Designing a minibinder against a Ferrovibrio PAS domain-containing protein

A phenylalanine lying beside several methionines marks the site on this target, a PAS domain-containing protein from Ferrovibrio. The binder is an 85-residue miniprotein that meets it with two helices. All structures and outcomes here are computed predictions, and no binding was measured.

Target sequence: MQAYLEKAGVVDAFACEATMAPPGCWPDLQEPRFLHVLRHWAERRQSVDGKPGVRTPRSAIDPGAIRNCLPNVWIYQYLPDEDDFVCTLSGEGVNQAWGQSLIGKRVSSIMPAAIRDRVLLLYRSMLMMPAVQFSQRRILPNDGVTQSADRLIVPLSRDDGSPYGIFGVTIYHLGKQITFGDPRDIQGNVTFYDCNTLPQTLP

Starting binder: MKKLIQFLEFLIWLLKKVFRDHVEQFFRQVKELFEKADIDDPESLEKLEKQVMKAYKKFKRRILKNLKIILEMAEEFLEKMEEEE

A model of the two together, with the target as the first chain:
Amino acid sequence: MQAYLEKAGVVDAFACEATMAPPGCWPDLQEPRFLHVLRHWAERRQSVDGKPGVRTPRSAIDPGAIRNCLPNVWIYQYLPDEDDFVCTLSGEGVNQAWGQSLIGKRVSSIMPAAIRDRVLLLYRSMLMMPAVQFSQRRILPNDGVTQSADRLIVPLSRDDGSPYGIFGVTIYHLGKQITFGDPRDIQGNVTFYDCNTLPQTLP
Amino acid sequence: MKKLIQFLEFLIWLLKKVFRDHVEQFFRQVKELFEKADIDDPESLEKLEKQVMKAYKKFKRRILKNLKIILEMAEEFLEKMEEEE
């Protein structure tokens, strides 16, 4: 399973083309499931001390409102004492892609060693800033199976406004073979959107 | 051109958050340790010294690890820019 996810470009997703979006922009999302989750999150952002909301309480996430997304969603709760994240929710599509049930698993235990510390750094940073992350990765064919994953991640708070964790939607594209002439044909980007500057209007 | 600026903004974003958060956490932890210590008790002072050193080693390890990762990302970006020339 770890080699499978390395082939799916998890390493490249955090290595090559990470950028910060201009202030005041929503991600330009075409996939309805991403848009549904982002809109659901955005409308439930919680104001703290009279300031515009920058995170959404975990308790405000309503599975019924995003029912069509549930196979692809996951939640990692931040564990400050461990500087790690633990999965508290994982859809069946996510579990199938990882070949295991993720609930109760730590990021440090399931991520390949080559990317583990980078993933933890970026997940913690987007939680604490906070920021929305959108990434698109495609990996060159391996074993005749094309691997790609598109991912939206949003930060969650506790009810008192303190950081709780991150809520993600991952859509895997498996089972199609792509022939490449140049082995360096890697397509990928990761964009971070500073939640302090997101529009108050909905995406 | 815009790609470089966007990457630099990302690096600045990471550096600000990583260093600020860890530095603030370390000083808060040290402050709490000093507030709990009985400075008139030699055994309490010895415990305080060990706890502060432990907190510093943890902070140092975290900062160095994160800085290494950030530098690796910067090097990977620069290599990609050179290939595009």
């Amino acid at each position: 399973m770890q080699a499978y996810l390395e082939k799916a470009g998890v390493v490249d997703a955090f290595a090559c083309e990470a950028t910060m979006a201009p202030p005041g922009c929503w991600p330009d999302l075409q996939e309805p499931r991403f848009l549904h989750v982002l809109r659901h999150w955005a409308e439930r952002r919680q104001s703290v001390d009279g300031k515009p909301g920058v995170r959404t309480p975990r308790s405000a996430i309503d599975p019924g409102a995003i029912r069509n997304c549930l196979p692809n969603v996951w939640i990692y709760q931040y564990l400050p004492d461990e500087d790690d994240f633990v999965c508290t929710l994982s859809g069946e599509g996510v579990n199938q892609a990882w070949g295991q049930s993720l609930i109760g698993k730590r990021v440090s235990s399931i991520m390949p060693a080559a990317i583990r510390d980078r993933v933890l750094l970026l997940y913690r940073s987007m939680l604490m800033m906070p920021a929305v992350q959108f990434s698109q990765r495609r990996i060159l064919p391996n074993d005749g199976v094309t691997q790609s994953a598109d991912r939206l991640i949003v930060p969650l708070s506790r009810d008192d406004g303190s950081p709780y964790g991150i809520f993600g939607v991952t859509i895997y594209h498996l089972g199609k073979q792509i022939t490449f002439g140049d082995p360096r044909d890697i397509q990928g980007n990761v964009t971070f959107y500073d939640c302090n500057t997101l529009p108050q209007t909905l995406p | 051109m815009k790609k470089l600026i966007q990457f630099l903004e990302f690096l600045i974003w990471l550096l600000k958050k990583v260093f600020r958060d860890h530095v603030e956490q370390f000083f808060r932890q040290v402050k709490e340790l000093f507030e709990k210590a009985d400075i008139d008790d030699p055994e309490s002072l010895e415990k305080l010294e060990k706890q502060v050193m432990k907190a510093y080693k943890k902070f140092k390890r975290r900062i160095l690890k994160n800085l290494k990762i950030i530098l690796e990302m910067a090097e990977e970006f620069l290599e990609k820019m050179e290939e595009e020339e």

At the start, helix 1 of the binder lays Phe10 and Trp13 against the target's Phe192 and Met20, while helix 2 runs past the target's Asp83, Asp117, Arg118 and Leu121. Each round edits the best design so far and is compared with it.

Round 1. Changing binder Lys3 to Arg and Asn66 to Asp makes the modelled interaction stronger. In helix 1, Arg3 preserves the salt bridge to target Glu17. In helix 2, Asp66 still rests on target Leu121, and its charge adds a salt bridge to Arg124, a plausible source of the gain. Both edits are kept.

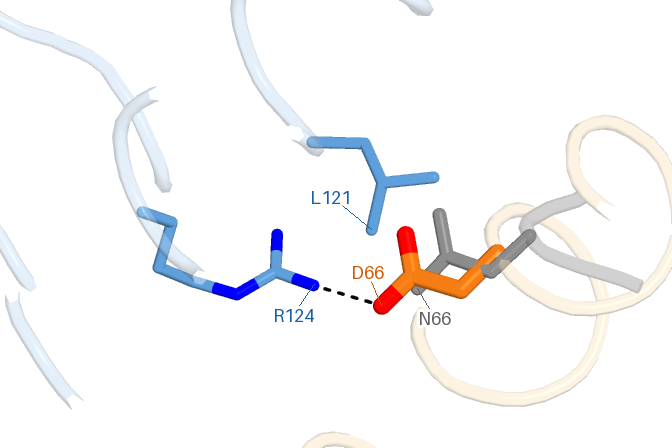
Asn66 to Asp beside target Leu121 and Arg124, with old side chains gray, new ones orange and target residues blue. Dashes in these pictures mark polar contacts in a single prediction; a bond that most other predictions lack is treated as absent in the text.

Round 2. With Asp21 to Asn, Asp66 to Tyr, Glu76 to Tyr and Glu79 to Thr, the design underperforms in silico. Tyr66 gains a hydrogen bond to target Asp83, but the tyrosines give up the salt bridges to target Arg124 and Arg118, which probably costs more. Positions 21 and 79 change little in their contacts.

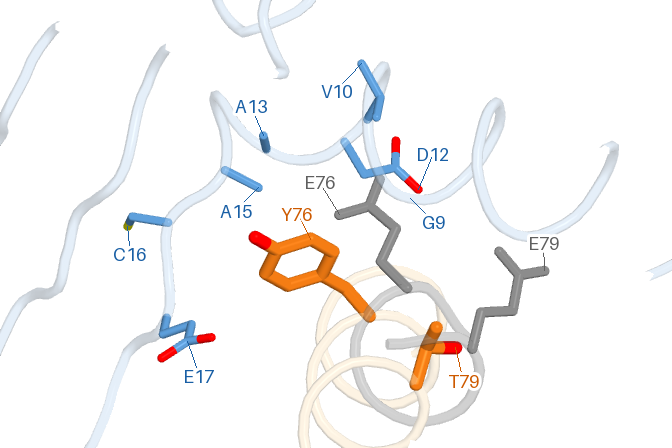
Glu76 to Tyr and Glu79 to Thr, shown with target Asp12, Cys16 and Glu17.

Round 3. Arg3 to Trp, Glu9 to Asp, Phe10 to Leu and Leu14 to Asn, all in helix 1, lower the predicted affinity. The binder shifts, and Leu10 meets target Phe14 instead of the patch around Phe192. Trp3 loses the bridge to target Glu17, and polar Asn14 only grazes the Leu121 that leucine had covered.

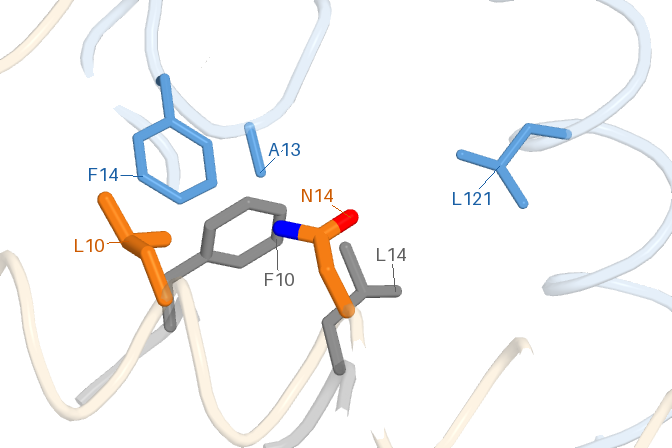
Phe10 to Leu and Leu14 to Asn near target Ala13, Phe14 and Leu121, with the earlier binder overlaid on the new pose.

Round 4. After Phe7 to Leu, Lys65 to Ala, Asp66 to Ser and Glu72 to Arg, the modelled interface deteriorates sharply. The binder cannot be placed reliably, so its new contacts are unknown. Removing the neighboring salt bridges from positions 65 and 66 to target Asp117 and Arg124 may be responsible.

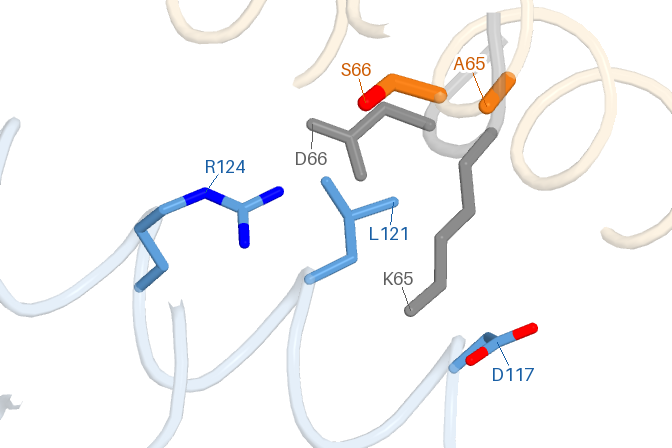
Asp66 to Ser and Lys65 to Ala, with target Asp117, Leu121 and Arg124.

Round 5. Lys17 to Ala and Lys65 to Arg give a much higher predicted affinity. Small Ala17 fits against target Ser125 as well as Met129, perhaps letting helix 1 settle closer: binder Trp13 now reaches target Met126, and binder Arg20 hydrogen-bonds to the Met129 backbone. Arg65 moves its salt bridge from target Asp117 to Asp83, despite coming near the positive Arg124. The pair is carried forward.

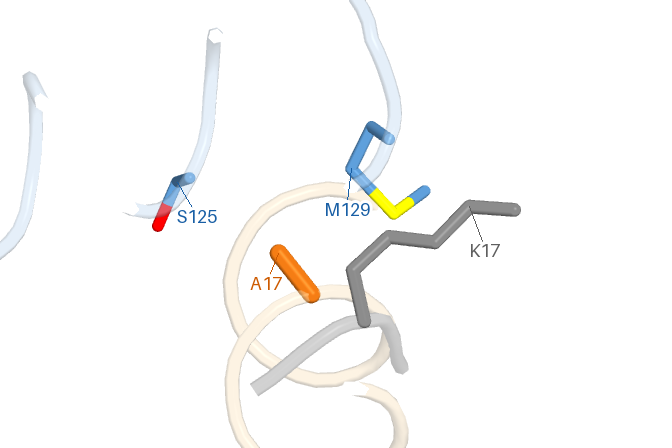
Lys17 to Ala beside target Ser125 and Met129.

Round 6. Swapping Asp66 to Glu and Glu72 to Asp leaves the modelled interaction about as strong. Glu66 holds target Leu121 and Arg124, though it approaches the negative Asp83, and position 72 remains peripheral. Either acid seems to serve at 66. The edits are not adopted.

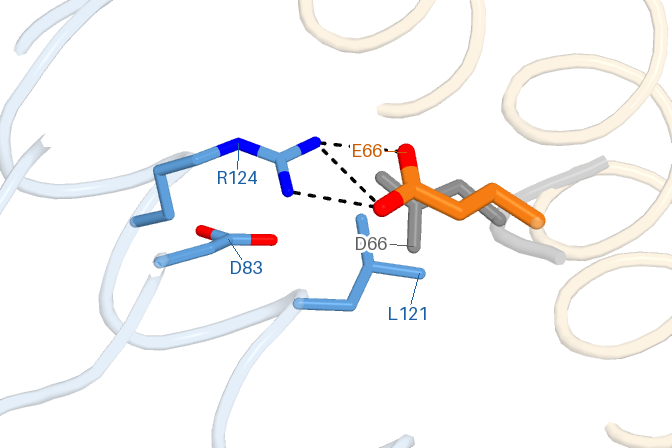
Asp66 to Glu among target Asp83, Leu121 and Arg124.

Round 7. Phe10 to Leu with Glu83 to Gln makes little difference to the predicted affinity. Leu10 loses target Leu122 but still covers Ala18, Thr19, Met20 and Phe192, while binder position 83 has no lasting contact. Leucine is thus tolerated here, suggesting that it did not cause the shift in round 3 by itself. The best design so far stands.

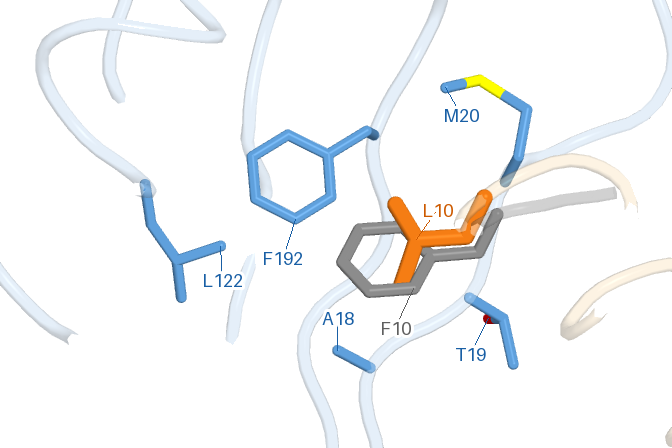
Phe10 to Leu with target Ala18, Thr19, Met20, Leu122 and Phe192.

Round 8. Returning Arg3 to Lys and Arg65 to Lys weakens the modelled interaction. Lys3 no longer holds target Glu17, and Lys65 pairs with Asp117 rather than Asp83. The charges are the same, so arginine's reach and broad hydrogen-bonding group may matter at one or both positions.

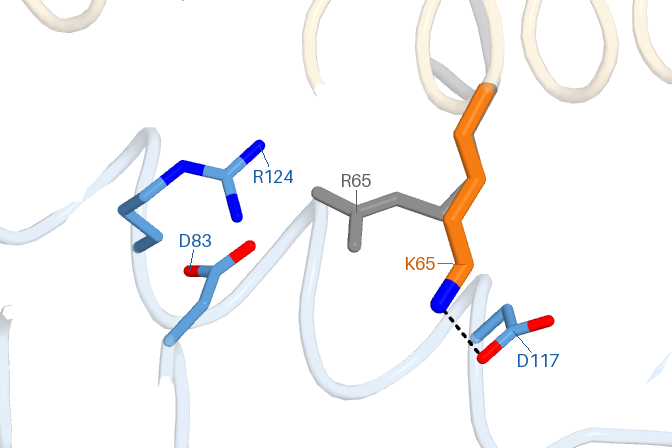
Arg65 to Lys with target Asp83, Asp117 and Arg124.

Round 9. The design with Trp13 to Leu, Asp21 to Trp, Asp66 to Gln and Lys80 to Tyr underperforms badly in silico. Tryptophan's wide ring had spanned target Met20, Ser125, Met126, Met129, Ala131 and Phe192, whereas leucine reaches only Met20, probably the main loss. Trp21 gains target Tyr78, but neither it nor Gln66 can form a salt bridge with Arg124.

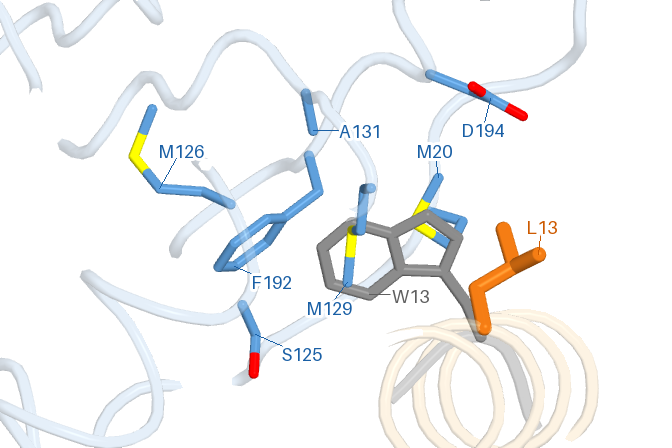
Trp13 to Leu with target Met20, Ser125, Met126, Met129, Ala131 and Phe192.

Round 10. Gln6 to Arg, Asp21 to Thr, Glu24 to Tyr and Gln25 to Asn improve the modelled interface. Tyr24 lies on target Met128 and Pro163, where glutamate made no stable contact, and Asn25 hydrogen-bonds to Tyr78. Thr21 trades its salt bridge to target Arg124 for packing, while Arg6 stays on Thr19. Wider coverage by helix 1 may explain the gain, and all four edits are retained.

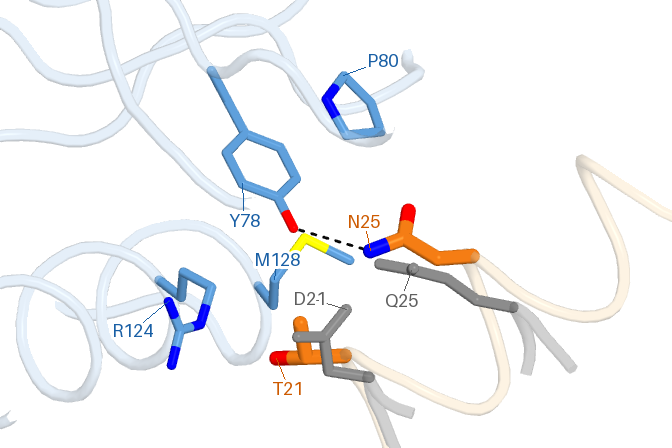
Asp21 to Thr and Gln25 to Asn near target Tyr78, Pro80, Arg124 and Met128.

Round 11. Predicted affinity falls with Glu9 to Gln, Phe10 to Arg, Leu14 to Met and Glu76 to Lys. Arg10 hydrogen-bonds to the backbone of target Ala18 but abandons Met20, Leu122 and Phe192, a greasy surface ill suited to a charge. Met14 also loses target Leu122, and Lys76 turns attraction to Arg118 into likely repulsion.

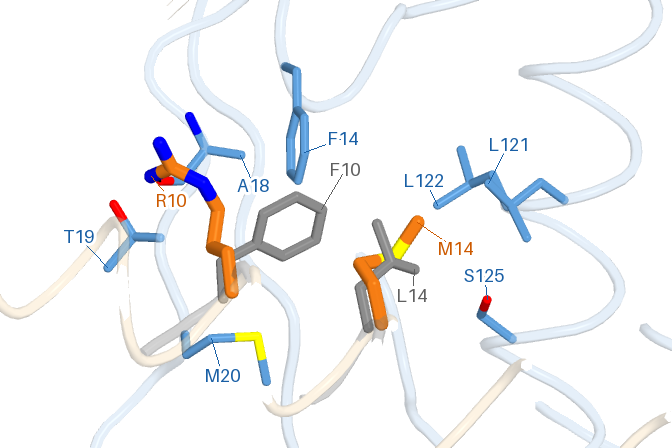
Phe10 to Arg and Leu14 to Met with target Phe14, Ala18, Met20, Leu121 and Leu122.

Round 12. When Trp13 to Met, Leu14 to Tyr, Arg20 to Val and Met73 to Gln are combined, the modelled interaction gets weaker. Met13 keeps target Met20, Met129 and Phe192 but misses Ser125, Met126 and Ala131. Bulky Tyr14 reaches target Ser125 and may crowd binder Phe10, which loses much of its packing. Gln73 only brushes target Arg118.

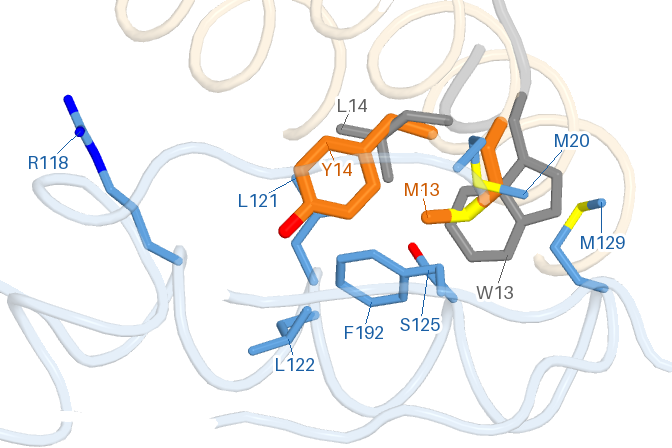
Trp13 to Met and Leu14 to Tyr with target Met20, Leu121, Leu122, Ser125, Met129 and Phe192.

Round 13. Under Lys16 to Arg, Arg20 to His, Arg28 to Lys and Arg62 to Gln, the modelled interface deteriorates. Arg62 had bonded to the backbone of target Pro80 and Asp81 and paired with Asp83; neutral Gln62 keeps just a hydrogen bond to Asp83. Lys28 leaves target Pro80 and Asp81 and nears the positive Arg158. Arg16 and His20 stay on target Met129, so the loss more likely arises at the acidic patch.

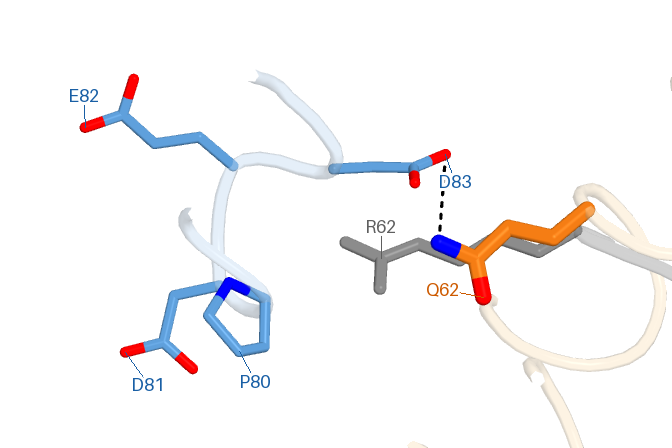
Arg62 to Gln beside target Pro80, Asp81, Glu82 and Asp83.

Round 14. Arg6 to Asn and Arg20 to Glu perform about on par with the best design so far in silico. Asn6 scarcely reaches target Thr19, and Glu20 exchanges the backbone hydrogen bond at Met129 for contact with Met128. Neither arginine appears essential, though both stay in place.

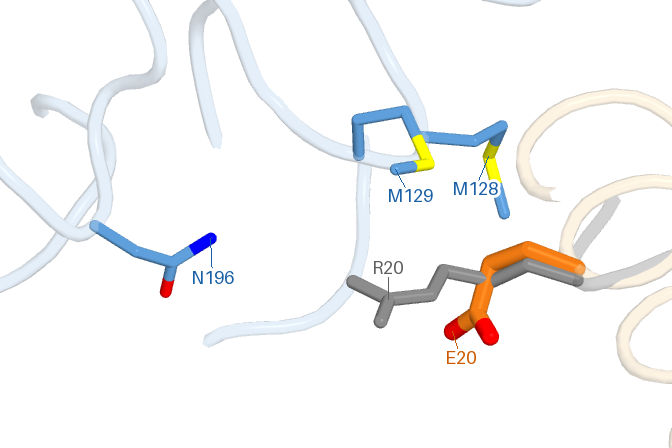
Arg20 to Glu near target Met128, Met129 and Asn196.

Round 15. With Lys16 to Ser and Asn25 to Met, predicted affinity is lower. Short Ser16 gives up most of its contact with target Met129. Met25 touches target Tyr78, Pro80 and Met128 but loses the hydrogen bond, while binder Tyr24 leaves target Pro163 and binder Arg28 loses its bridge to target Asp81. The added hydrophobic contact apparently fails to compensate.

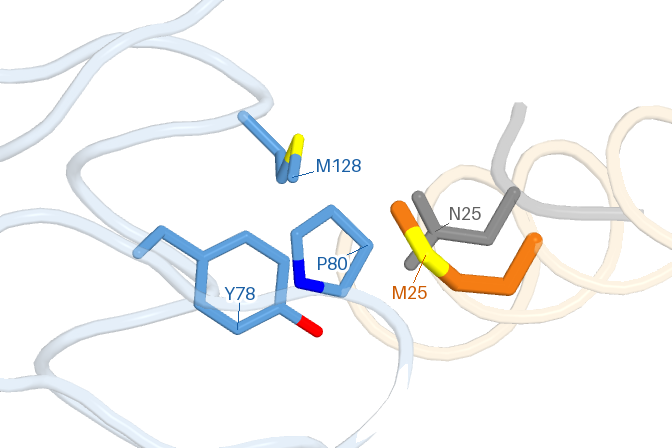
Asn25 to Met with target Tyr78, Pro80 and Met128.

Round 16. Leu14 to Asp and Arg20 to Met make the modelled interaction far weaker. The binder adopts a different pose, with Asp14 at target Arg58 and Met20 at target Pro63. Since position 20 accepted glutamate earlier, the likelier cause is the charge at 14, costly to bury against target Leu121 and Leu122.

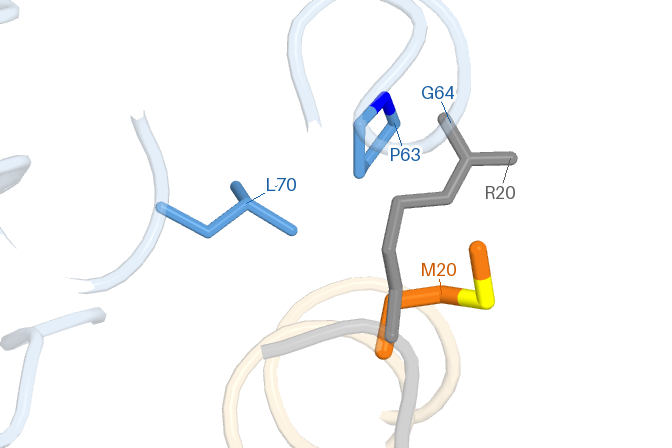
Arg20 to Met near target Pro63, Gly64 and Leu70, with the earlier binder overlaid on the new pose.

Round 17. Arg28 to Glu, Asp66 to Leu, Met73 to Gln and Lys80 to Val lower the predicted affinity greatly. Glu28 loses target Pro80 and Asp81, as expected of an acid facing an acid, and Leu66 cannot pair with Arg124. Gln73 leaves target Arg118 for the Phe14 backbone. The broken salt bridges probably contribute, but no edit is isolated.

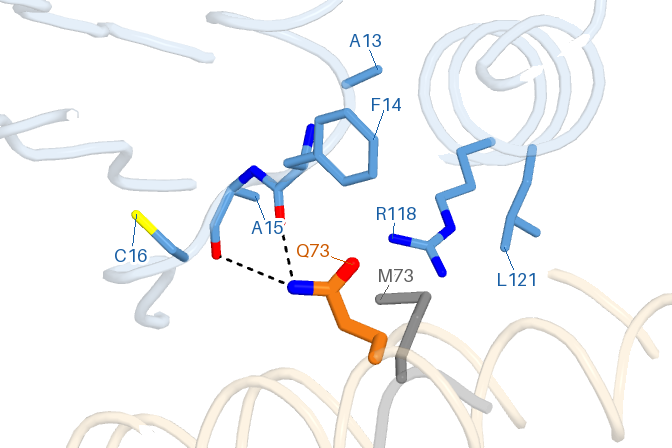
Met73 to Gln with target Phe14, Ala15, Arg118 and Leu121.

The best design overall is that of round 10, which also carries the edits of rounds 1 and 5. It far outperforms the starting binder in silico, and its interface is predicted with confidence.

Final binder: MKRLIRFLEFLIWLLKAVFRTHVYNFFRQVKELFEKADIDDPESLEKLEKQVMKAYKKFKRRILRDLKIILEMAEEFLEKMEEEE

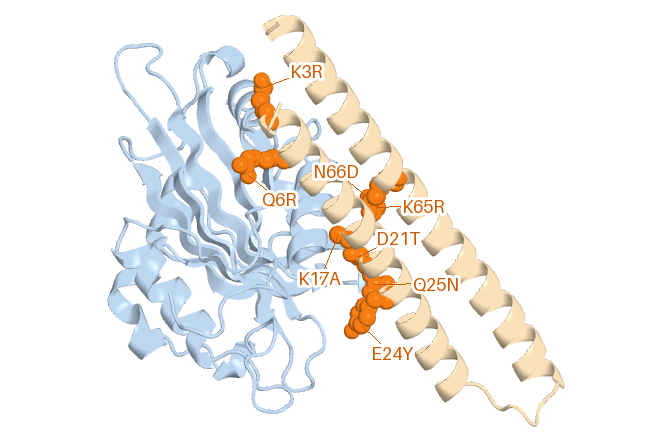
The final complex, with the target pale blue, the binder pale orange and side chains that differ from the start as orange spheres.

The predictions favor a hydrophobic center on binder helix 1: Phe or Leu at 10 and Trp at 13 over the target's Met20 and Phe192, Leu at 14 against target Leu121 and Leu122, and a small residue at 17. Farther along, they favor binder Tyr24 on target Met128 and Asn25 bonded to target Tyr78. Around this center, they favor complementary charges: binder arginines at 28, 62 and 65 for target Asp81 and Asp83, Arg3 for target Glu17, an acid at 66 for target Arg124, and Glu76 for target Arg118. Binder positions 6 and 20 look more forgiving.

Because edits came in groups, these preferences are inferences. The models argue against shrinking Trp13, putting charge at binder positions 10 or 14, and neutralizing or reversing the charges that face the target's acidic patch, Arg118 and, from position 66, Arg124.